Target, a thioredoxin from Oscillospiraceae: MIVNLDKNSFKTAIQSEKPILVDFWASWCAPCMMQGEILHQLDEKYPDLQIGKVNVDENRELAMQFRVDSIPTMILFKNNKPLELLIGLRPTDALLELFKKHGASV

Starting binder, a 124-residue nanobody (VHH): QVQLQESGGGLVQAGGSLRLSCAASGRTGSIKFMGWFRQAPGKEREFVAAVGLKDGSTYYADSVKGRFTISRDNAKNTVFLQMNSLKPEDTAVYYCAGIQLPESYSADRGSNYWGKGTQVTVSS

The predicted pose of the binder on its target:
Amino acid sequence: MIVNLDKNSFKTAIQSEKPILVDFWASWCAPCMMQGEILHQLDEKYPDLQIGKVNVDENRELAMQFRVDSIPTMILFKNNKPLELLIGLRPTDALLELFKKHGASV
Amino acid sequence: QVQLQESGGGLVQAGGSLRLSCAASGRTGSIKFMGWFRQAPGKEREFVAAVGLKDGSTYYADSVKGRFTISRDNAKNTVFLQMNSLKPEDTAVYYCAGIQLPESYSADRGSNYWGKGTQVTVSS
């Protein structure tokens, strides 16, 4: 499932005992739009994977907190801990392997 | 400095075909992908297709898979989008993009290169 996150829903989402991939993006960012389509296709095939999207222009405090200096940047969280940092575009199979690595059911 | 020039747009009947071209010129060495995005009236710009300039890998939006084919010529700085089995839903302005990775966020706009766009209209 893909959900849009703000400051408050982000705090709740990353507490999950299941891994959640958080995508930091902006509407003017071409590779972010590519990554968004990849995430959409991943979610359609594996709807139980948790994916959050943070628009950095609407959530500048979150972007600053996690020192997001380039986009797309994705961070995998579990139990309130950042587990993986991905800078730049990643294909579906690379993302799926990170979810599996951190205990997601395929 | 990269300049992108699209061509090949137009009016076509549903079920028809068009071929878009995009020529890149200038300092192209930092571009990792070239691709196509589209924007219909009242909608956000969306990804259509891209090709990796080093490895030739291709990516397609689900809405165009099997109907559109992205390719690159031997001169390496021109990409094509062959658009078959066109539907009225494909009506949009199509933008060529040169995609660098990663993009710096510190400015209020991205560092990717965009063409001016070419109109594609598919009539029913």

The site comprises the target's Trp28-Cys29-Ala30-Pro31 segment, the adjoining helix face from Met33 to Glu44, and loops bearing Val56, Val68 to Pro72, and Gly88 to Pro91. The nanobody meets the helix mainly with framework and CDR2 residues, and the loops mainly with CDR3. Numbering is sequential along each chain, with no antibody scheme, and residues belong to the binder unless assigned to the target. All structures and binding effects described here are predicted by computation, and none is measured.

The mutant p.Tyr59Arg/p.Ser104Glu underperforms the starting design in silico. Tyr59 in CDR2 rests against target Met34 and Ile38, whereas arginine keeps only Met34. Glu104 in CDR3 gives up the serine's faint contacts, and framework residues Asp62 and Lys65 each lose a contact with target Gln41. An aromatic ring may cover the nonpolar helix face better than a charged chain, but the two mutations cannot be separated.

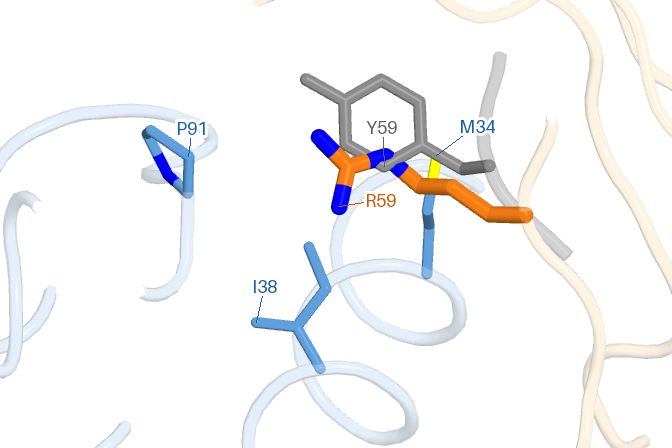
The p.Tyr59Arg mutation near target Met34, Ile38 and Pro91, with the old side chain gray, the new one orange and target residues blue. In every panel, a dashed line is a polar contact in that particular model; the text counts only contacts that most of the models share.

For p.Ala50Glu/p.Tyr59Val/p.Ser104Thr/p.Arg109Val, predicted affinity decreases sharply, and no reliable binding mode emerges. In the starting design, Ala50 and Tyr59 both lie on target Met34, while Ser104 and Arg109 only graze the target. Placing a carboxylate by the methionine while removing the neighboring ring could spoil this hydrophobic patch, although that is only an inference.

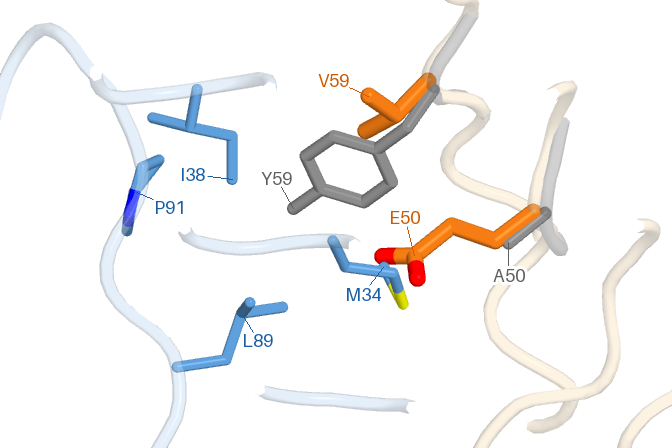
The p.Tyr59Val and p.Ala50Glu mutations, overlaid on the earlier pose, near target Met34, Ile38 and Leu89.

On its own, p.Ser104Thr leaves predicted affinity essentially unchanged. Threonine brushes target Trp28, Asp69 and Ser70 just as serine does, so its extra methyl group appears to find nothing to cover. The starting design is retained.

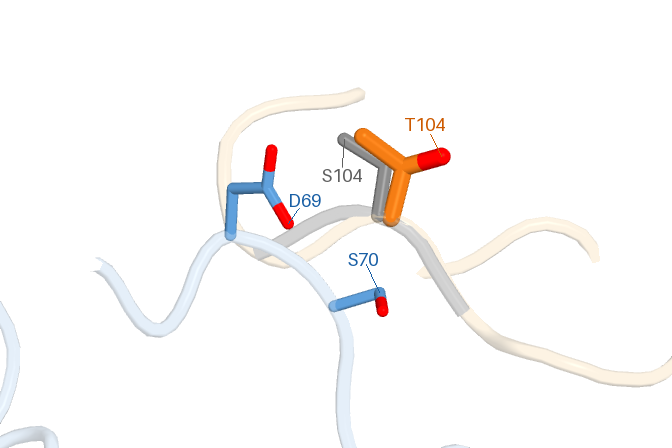
The p.Ser104Thr mutation beside target Asp69 and Ser70.

The mutant p.Phe33Ile/p.Ala50Gly/p.Tyr105Phe/p.Asn112Trp is strongly disfavored by the calculation, which cannot place it with confidence. It shrinks two side chains that cover target Met34, namely Phe33 in CDR1 and Ala50. It also removes the hydroxyl of Tyr105, a residue hydrogen-bonded to the backbone of target Val56, and puts a bulky indole near target Ala30 and Pro31. Any of these could contribute.

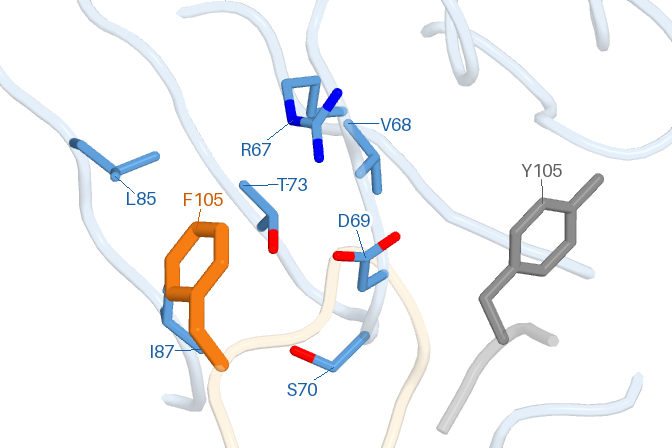
The p.Tyr105Phe mutation, overlaid on the earlier pose, near target Val68, Asp69 and Ser70.

With p.Tyr105Ile, the predicted effect is positive, and this mutant becomes the best design so far. The CDR3 tyrosine reaches target Trp28, Val56, Ala63 and Ile71. Isoleucine gives up Trp28, Ala63 and the hydrogen bond to Val56, but it still packs against Val56 and Ile71 and adds target Val68, Asp69 and Ser70. The main-chain hydrogen bond with target Asp69 persists. Nearby, Glu103 gains target Trp28 and Ile99 loses target Ala30. A closer nonpolar fit along this loop plausibly outweighs the lost hydrogen bond.

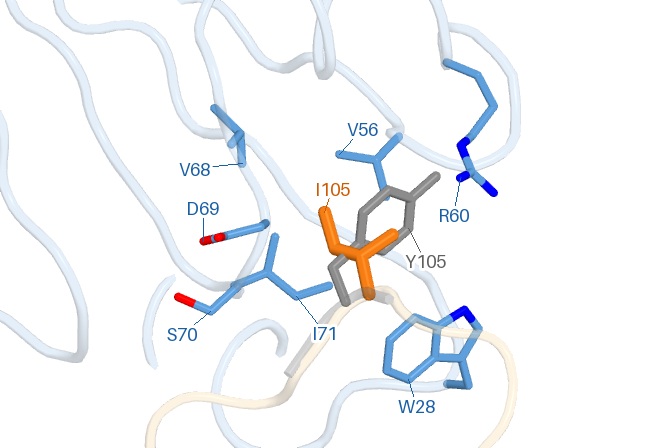
The p.Tyr105Ile mutation among target Trp28, Val56 and Val68 to Ile71.

Adding p.Glu103Ile/p.Arg109Pro increases predicted affinity, and both CDR3 mutations are carried forward. Glu103 lies against target Trp28, Cys29 and Pro31 and hydrogen-bonds to the backbone of target Ala30. Isoleucine retains Trp28, Pro31 and the main-chain bond with target Ile71, without bringing a charge into these largely nonpolar surroundings. Proline preserves the Trp28 contact made by Arg109 and removes a positive charge close to target Arg60. Relief from either unfavorable charge could account for the gain.

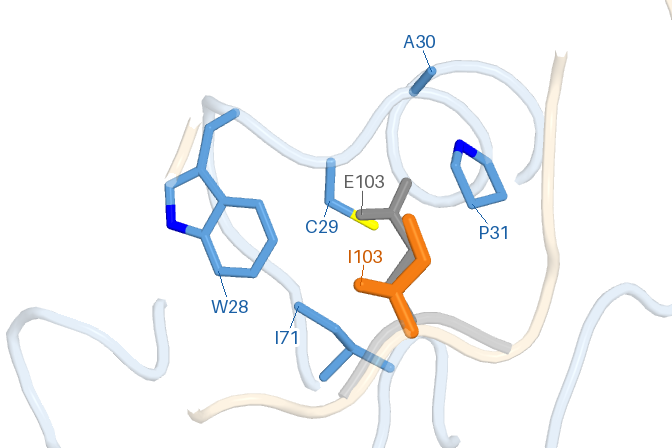
The p.Glu103Ile mutation beside target Trp28 to Pro31 and Ile71.

The mutant p.Pro102Ser comes out ahead in the prediction and is adopted. Proline packs against target Ser70 and Ile87, whereas serine makes only glancing contacts. Elsewhere in CDR3, however, Leu101 trades its packing on target Pro31 and Gly88 for a main-chain hydrogen bond with target Leu89. Asn112 gains a hydrogen bond to the backbone of target Ala30, and Ile103 reaches target Cys29, although Tyr59 loses a contact with Leu89. Removing the proline ring probably lets the loop settle into better backbone pairing.

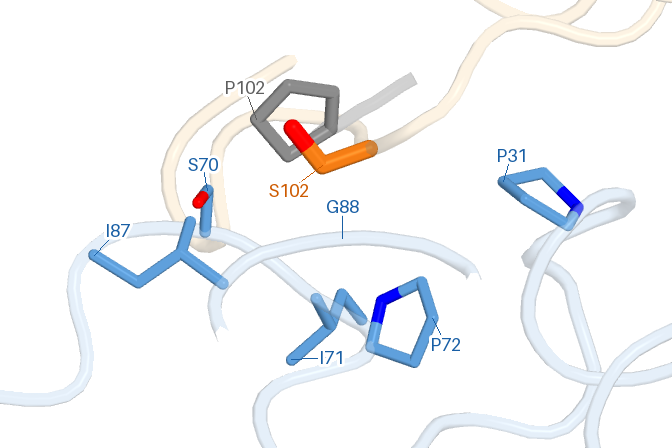
The p.Pro102Ser mutation near target Pro31, Ser70 to Pro72, Ile87 and Gly88.

The predicted effect of p.Ser104Arg is neutral, and serine is kept. Although Ile105 gains contacts with target Ser70 and Ile71, the arginine itself only skims target Trp28, Asp69 and Ser70. It forms no salt bridge with the aspartate despite their opposite charges.

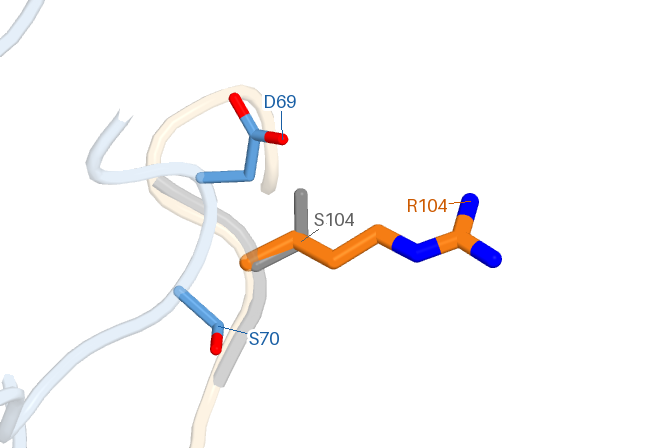
The p.Ser104Arg mutation beside target Asp69 and Ser70.

The combination p.Phe33Met/p.Ile105Val falls far behind the best design so far in the prediction. Phe33 spans target Met34 and Leu89, but methionine holds only Met34. Valine, one carbon shorter than isoleucine, keeps the main-chain bond with target Asp69 and packs along Asp69 to Ile71, yet no longer reaches target Val56. Each mutation thus forfeits a hydrophobic partner, and either or both may cause the drop.

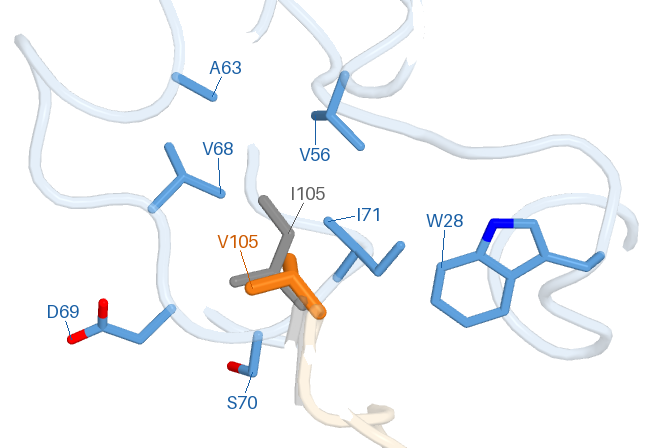
The p.Ile105Val mutation near target Val56 and Val68 to Ile71.

The mutant p.Phe33Tyr performs on a par with the best design so far in silico and is not adopted. Tyrosine contacts both target Met34 and Leu89, as phenylalanine does. The ring seems to do the work, with no evident benefit from the hydroxyl.

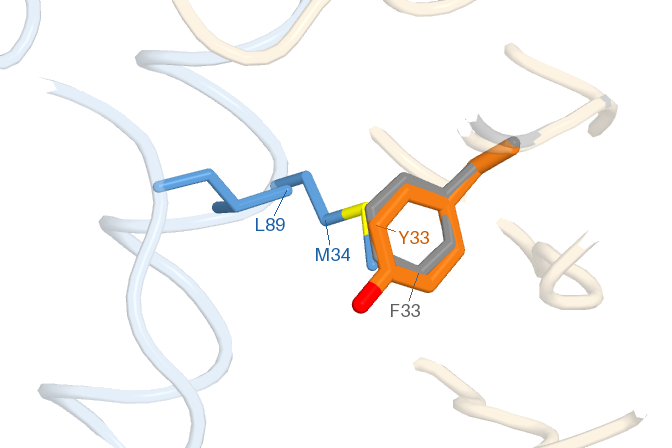
The p.Phe33Tyr mutation next to target Met34 and Leu89.

With p.Ser102Ala, predicted affinity holds steady, and Ser102 stays. Alanine makes the same light contacts with target Pro31, Ser70 to Pro72, and Gly88. This suggests that the earlier gain owes more to losing proline than to acquiring a hydroxyl.

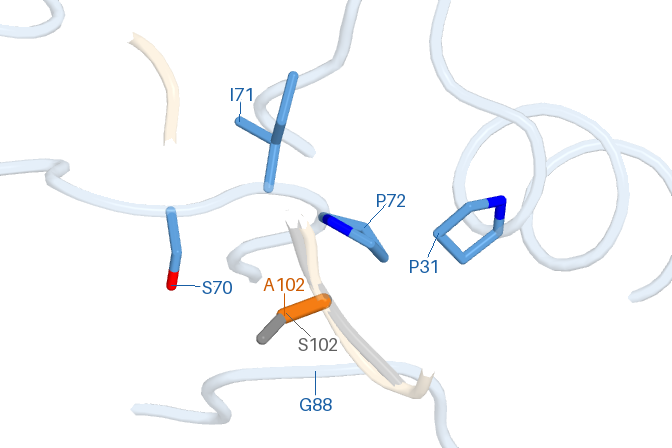
The p.Ser102Ala mutation near target Pro31, Ser70 to Pro72 and Gly88.

The calculation is indifferent to p.Gly110Glu, which is not retained. Neither residue makes a lasting contact with the target from this CDR3 position, so the added charge presumably sits in solvent.

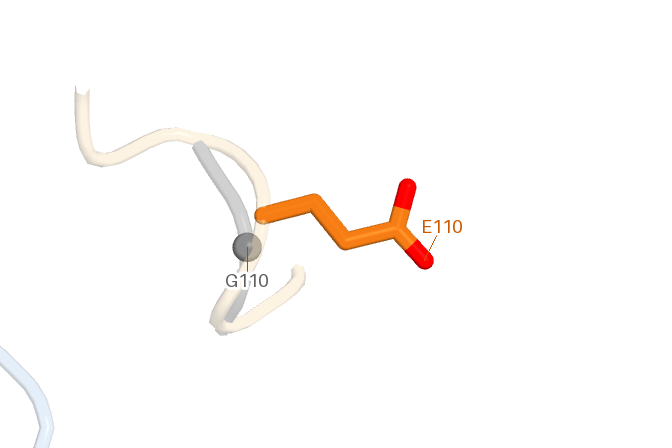
The p.Gly110Glu mutation, with no target residue near enough to be drawn.

For p.Ile103Tyr/p.Ser104Gly/p.Ile105Thr/p.Pro109Ile, the predicted effect is strongly negative. Tyr103 keeps the isoleucine's contacts and adds target Ala30, and Ala107 picks up target Trp28. However, the smaller, more polar Thr105 loses both target Val56 and the main-chain bond with target Asp69. Ile109 leaves Trp28, and Asn112 loses its hydrogen bonds to the backbone of Trp28 and Ala30. Together with a more flexible Gly104, these changes suggest a poorly anchored CDR3, without implicating any one mutation.

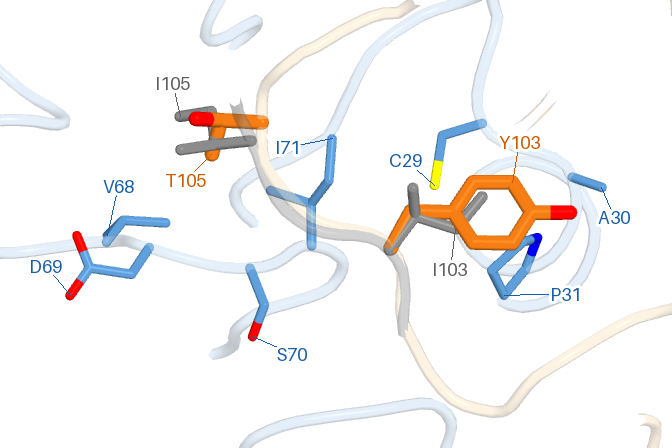
The p.Ile103Tyr and p.Ile105Thr mutations near target Cys29 to Pro31 and Val68 to Ile71.

The mutant p.Ser102Asp comes out level in the prediction and is set aside. Aspartate packs against target Ser70 and Gly88 more firmly than serine, without a computed benefit. Serine, alanine and aspartate are thus about equivalent here, consistent with a role in loop shape.

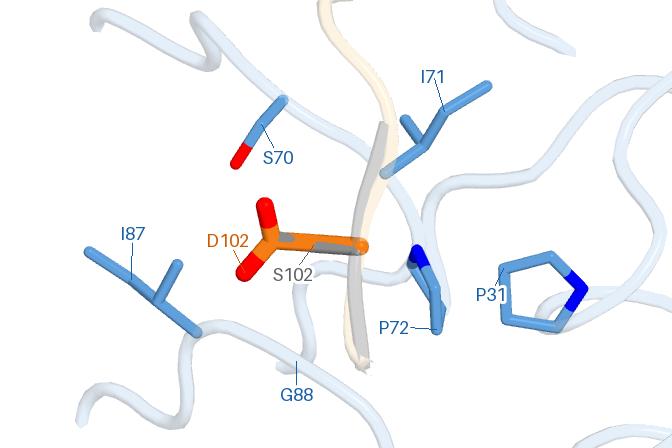
The p.Ser102Asp mutation near target Ser70, Ile87 and Gly88.

Predicted affinity decreases greatly with p.Ile99Ser/p.Ser104Trp/p.Ile105Met/p.Pro109Val, for which no dependable complex is obtained. In the best design so far, Ile99 covers target Pro31 and Met34, and Ile105 sits against target Val56 and Asp69. Replacing these with a small polar residue and a flexible one may weaken both ends of the CDR3 contact. The bulky Trp104 and the loss of Pro109 could also alter the loop, and the cause remains unresolved.

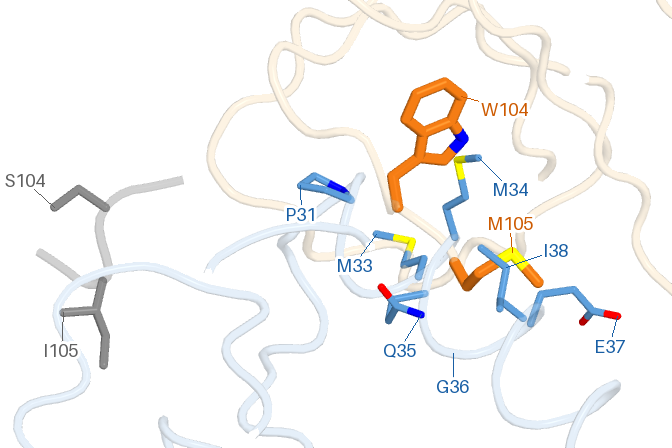
The p.Ile105Met and p.Ser104Trp mutations, overlaid on the earlier pose, with target Pro31 and Met33 to Ile38.

The mutant p.Leu101Asn/p.Ile103Val/p.Ile105Phe/p.Asn112Gln is neither favored nor disfavored by the calculation, and is not carried forward. Asn101 keeps the main-chain bond with target Leu89, adds another hydrogen bond to that backbone and touches target Gly88. Val103 reproduces the isoleucine's contacts. Phe105 retains target Val56 and Asp69 and extends to target Ala63, while Gln112 still bonds to the backbone of target Trp28 and Ala30. Preserving these anchors likely explains the tolerance, though opposing effects could cancel.

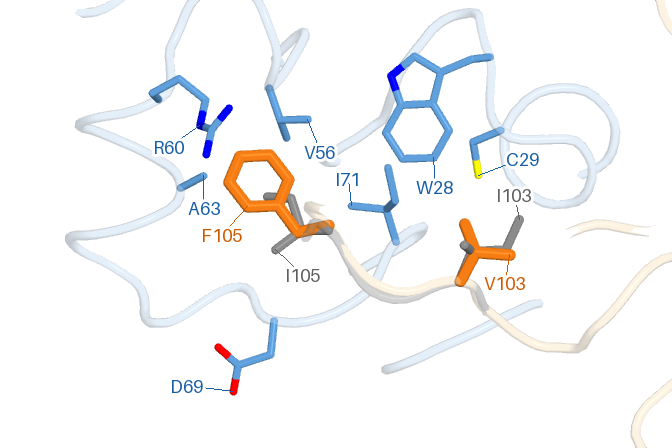
The p.Ile105Phe and p.Ile103Val mutations near target Trp28, Cys29, Val56, Ala63 and Asp69.

The combination p.Gly29Asp/p.Lys54Ile/p.Gln100Pro/p.Asp108Gly outperforms the best design so far in silico, and all four mutations are kept. Positions 29 in CDR1 and 54 in CDR2 make no steady contact before or after. In CDR3, Pro100 packs against target Pro31, which glutamine only grazes, and Gly108 comes lightly against target Trp28. Ile105 gains target Ile71, while Ile103 loses target Cys29. The proline contact, perhaps with a stiffer loop, is a plausible source of the gain, but no mutant isolates it.

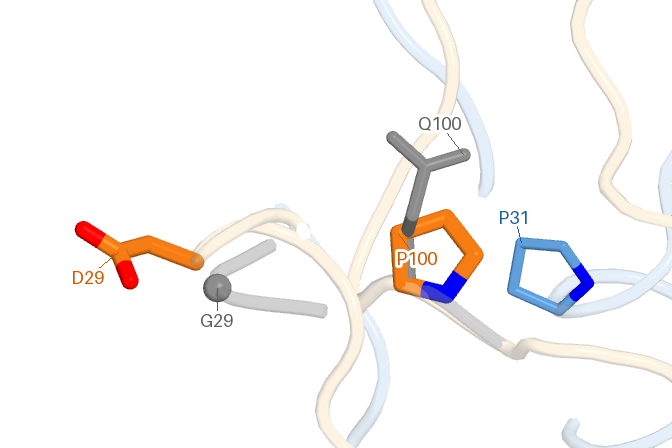
The p.Gln100Pro and p.Gly29Asp mutations, with target Pro31.

With p.Ser104Val, predicted affinity does not change appreciably, and serine remains. Like threonine and arginine, valine stays at the fringe of target Trp28, Asp69 and Ser70.

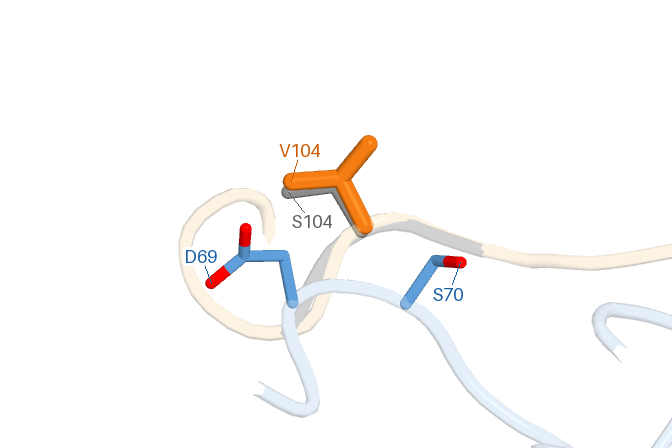
The p.Ser104Val mutation beside target Asp69 and Ser70.

The best design overall is p.Gly29Asp/p.Lys54Ile/p.Gln100Pro/p.Pro102Ser/p.Glu103Ile/p.Tyr105Ile/p.Asp108Gly/p.Arg109Pro. It comes out far ahead of the starting design in the prediction, with a confidently modelled interface.

Final sequence: QVQLQESGGGLVQAGGSLRLSCAASGRTDSIKFMGWFRQAPGKEREFVAAVGLIDGSTYYADSVKGRFTISRDNAKNTVFLQMNSLKPEDTAVYYCAGIPLSISISAGPGSNYWGKGTQVTVSS

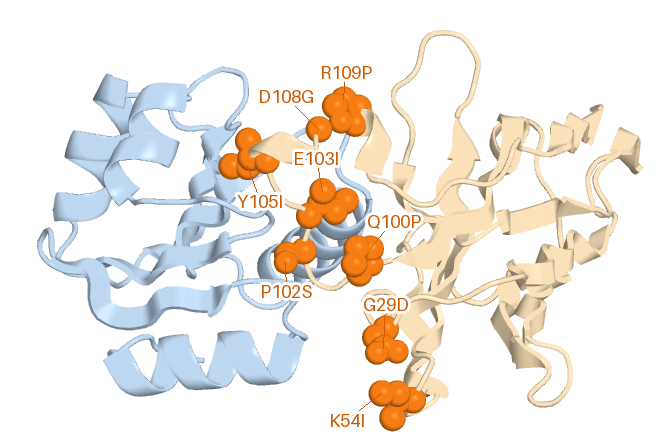
The final complex, with the target pale blue, the binder pale orange and side chains that differ from the start shown as orange spheres.

Against this target, the predictions favor broad nonpolar cover of the helix. An aromatic residue at 33, phenylalanine or tyrosine, bridges target Met34 and Leu89, while Ala50 and Tyr59 complete the patch around target Met34 and Ile38. Framework residues Phe37, Phe47 and Trp114 cover target Ala30, Met33, Met34 and Glu37, and Tyr60, Asp62 and Lys65 supply hydrogen bonds to target Glu37 and Gln41. These framework positions are never varied, so their importance is inferred from contacts alone.

In CDR3, the predictions favor hydrophobic side chains supported by backbone hydrogen bonds. Ile99, Pro100, Ile103 and Pro109 cover target Trp28 and Pro31. Position 105 appears to need a nonpolar residue that reaches target Val56: isoleucine is preferred to tyrosine, and phenylalanine is tolerated in combination. The main chain at 101, 103 and 105 pairs with target Leu89, Ile71 and Asp69, respectively, and an amide at 112 bonds to the backbone of target Trp28 and Ala30. The substitutions tested singly at 104 and 110 offer little.

The calculation argues against proline at 102. With less certainty, because the mutations come in groups, it also disfavors charge at 50, 59, 103 or 109, loss of the ring at 33 or 59, and smaller side chains at 99 or 105.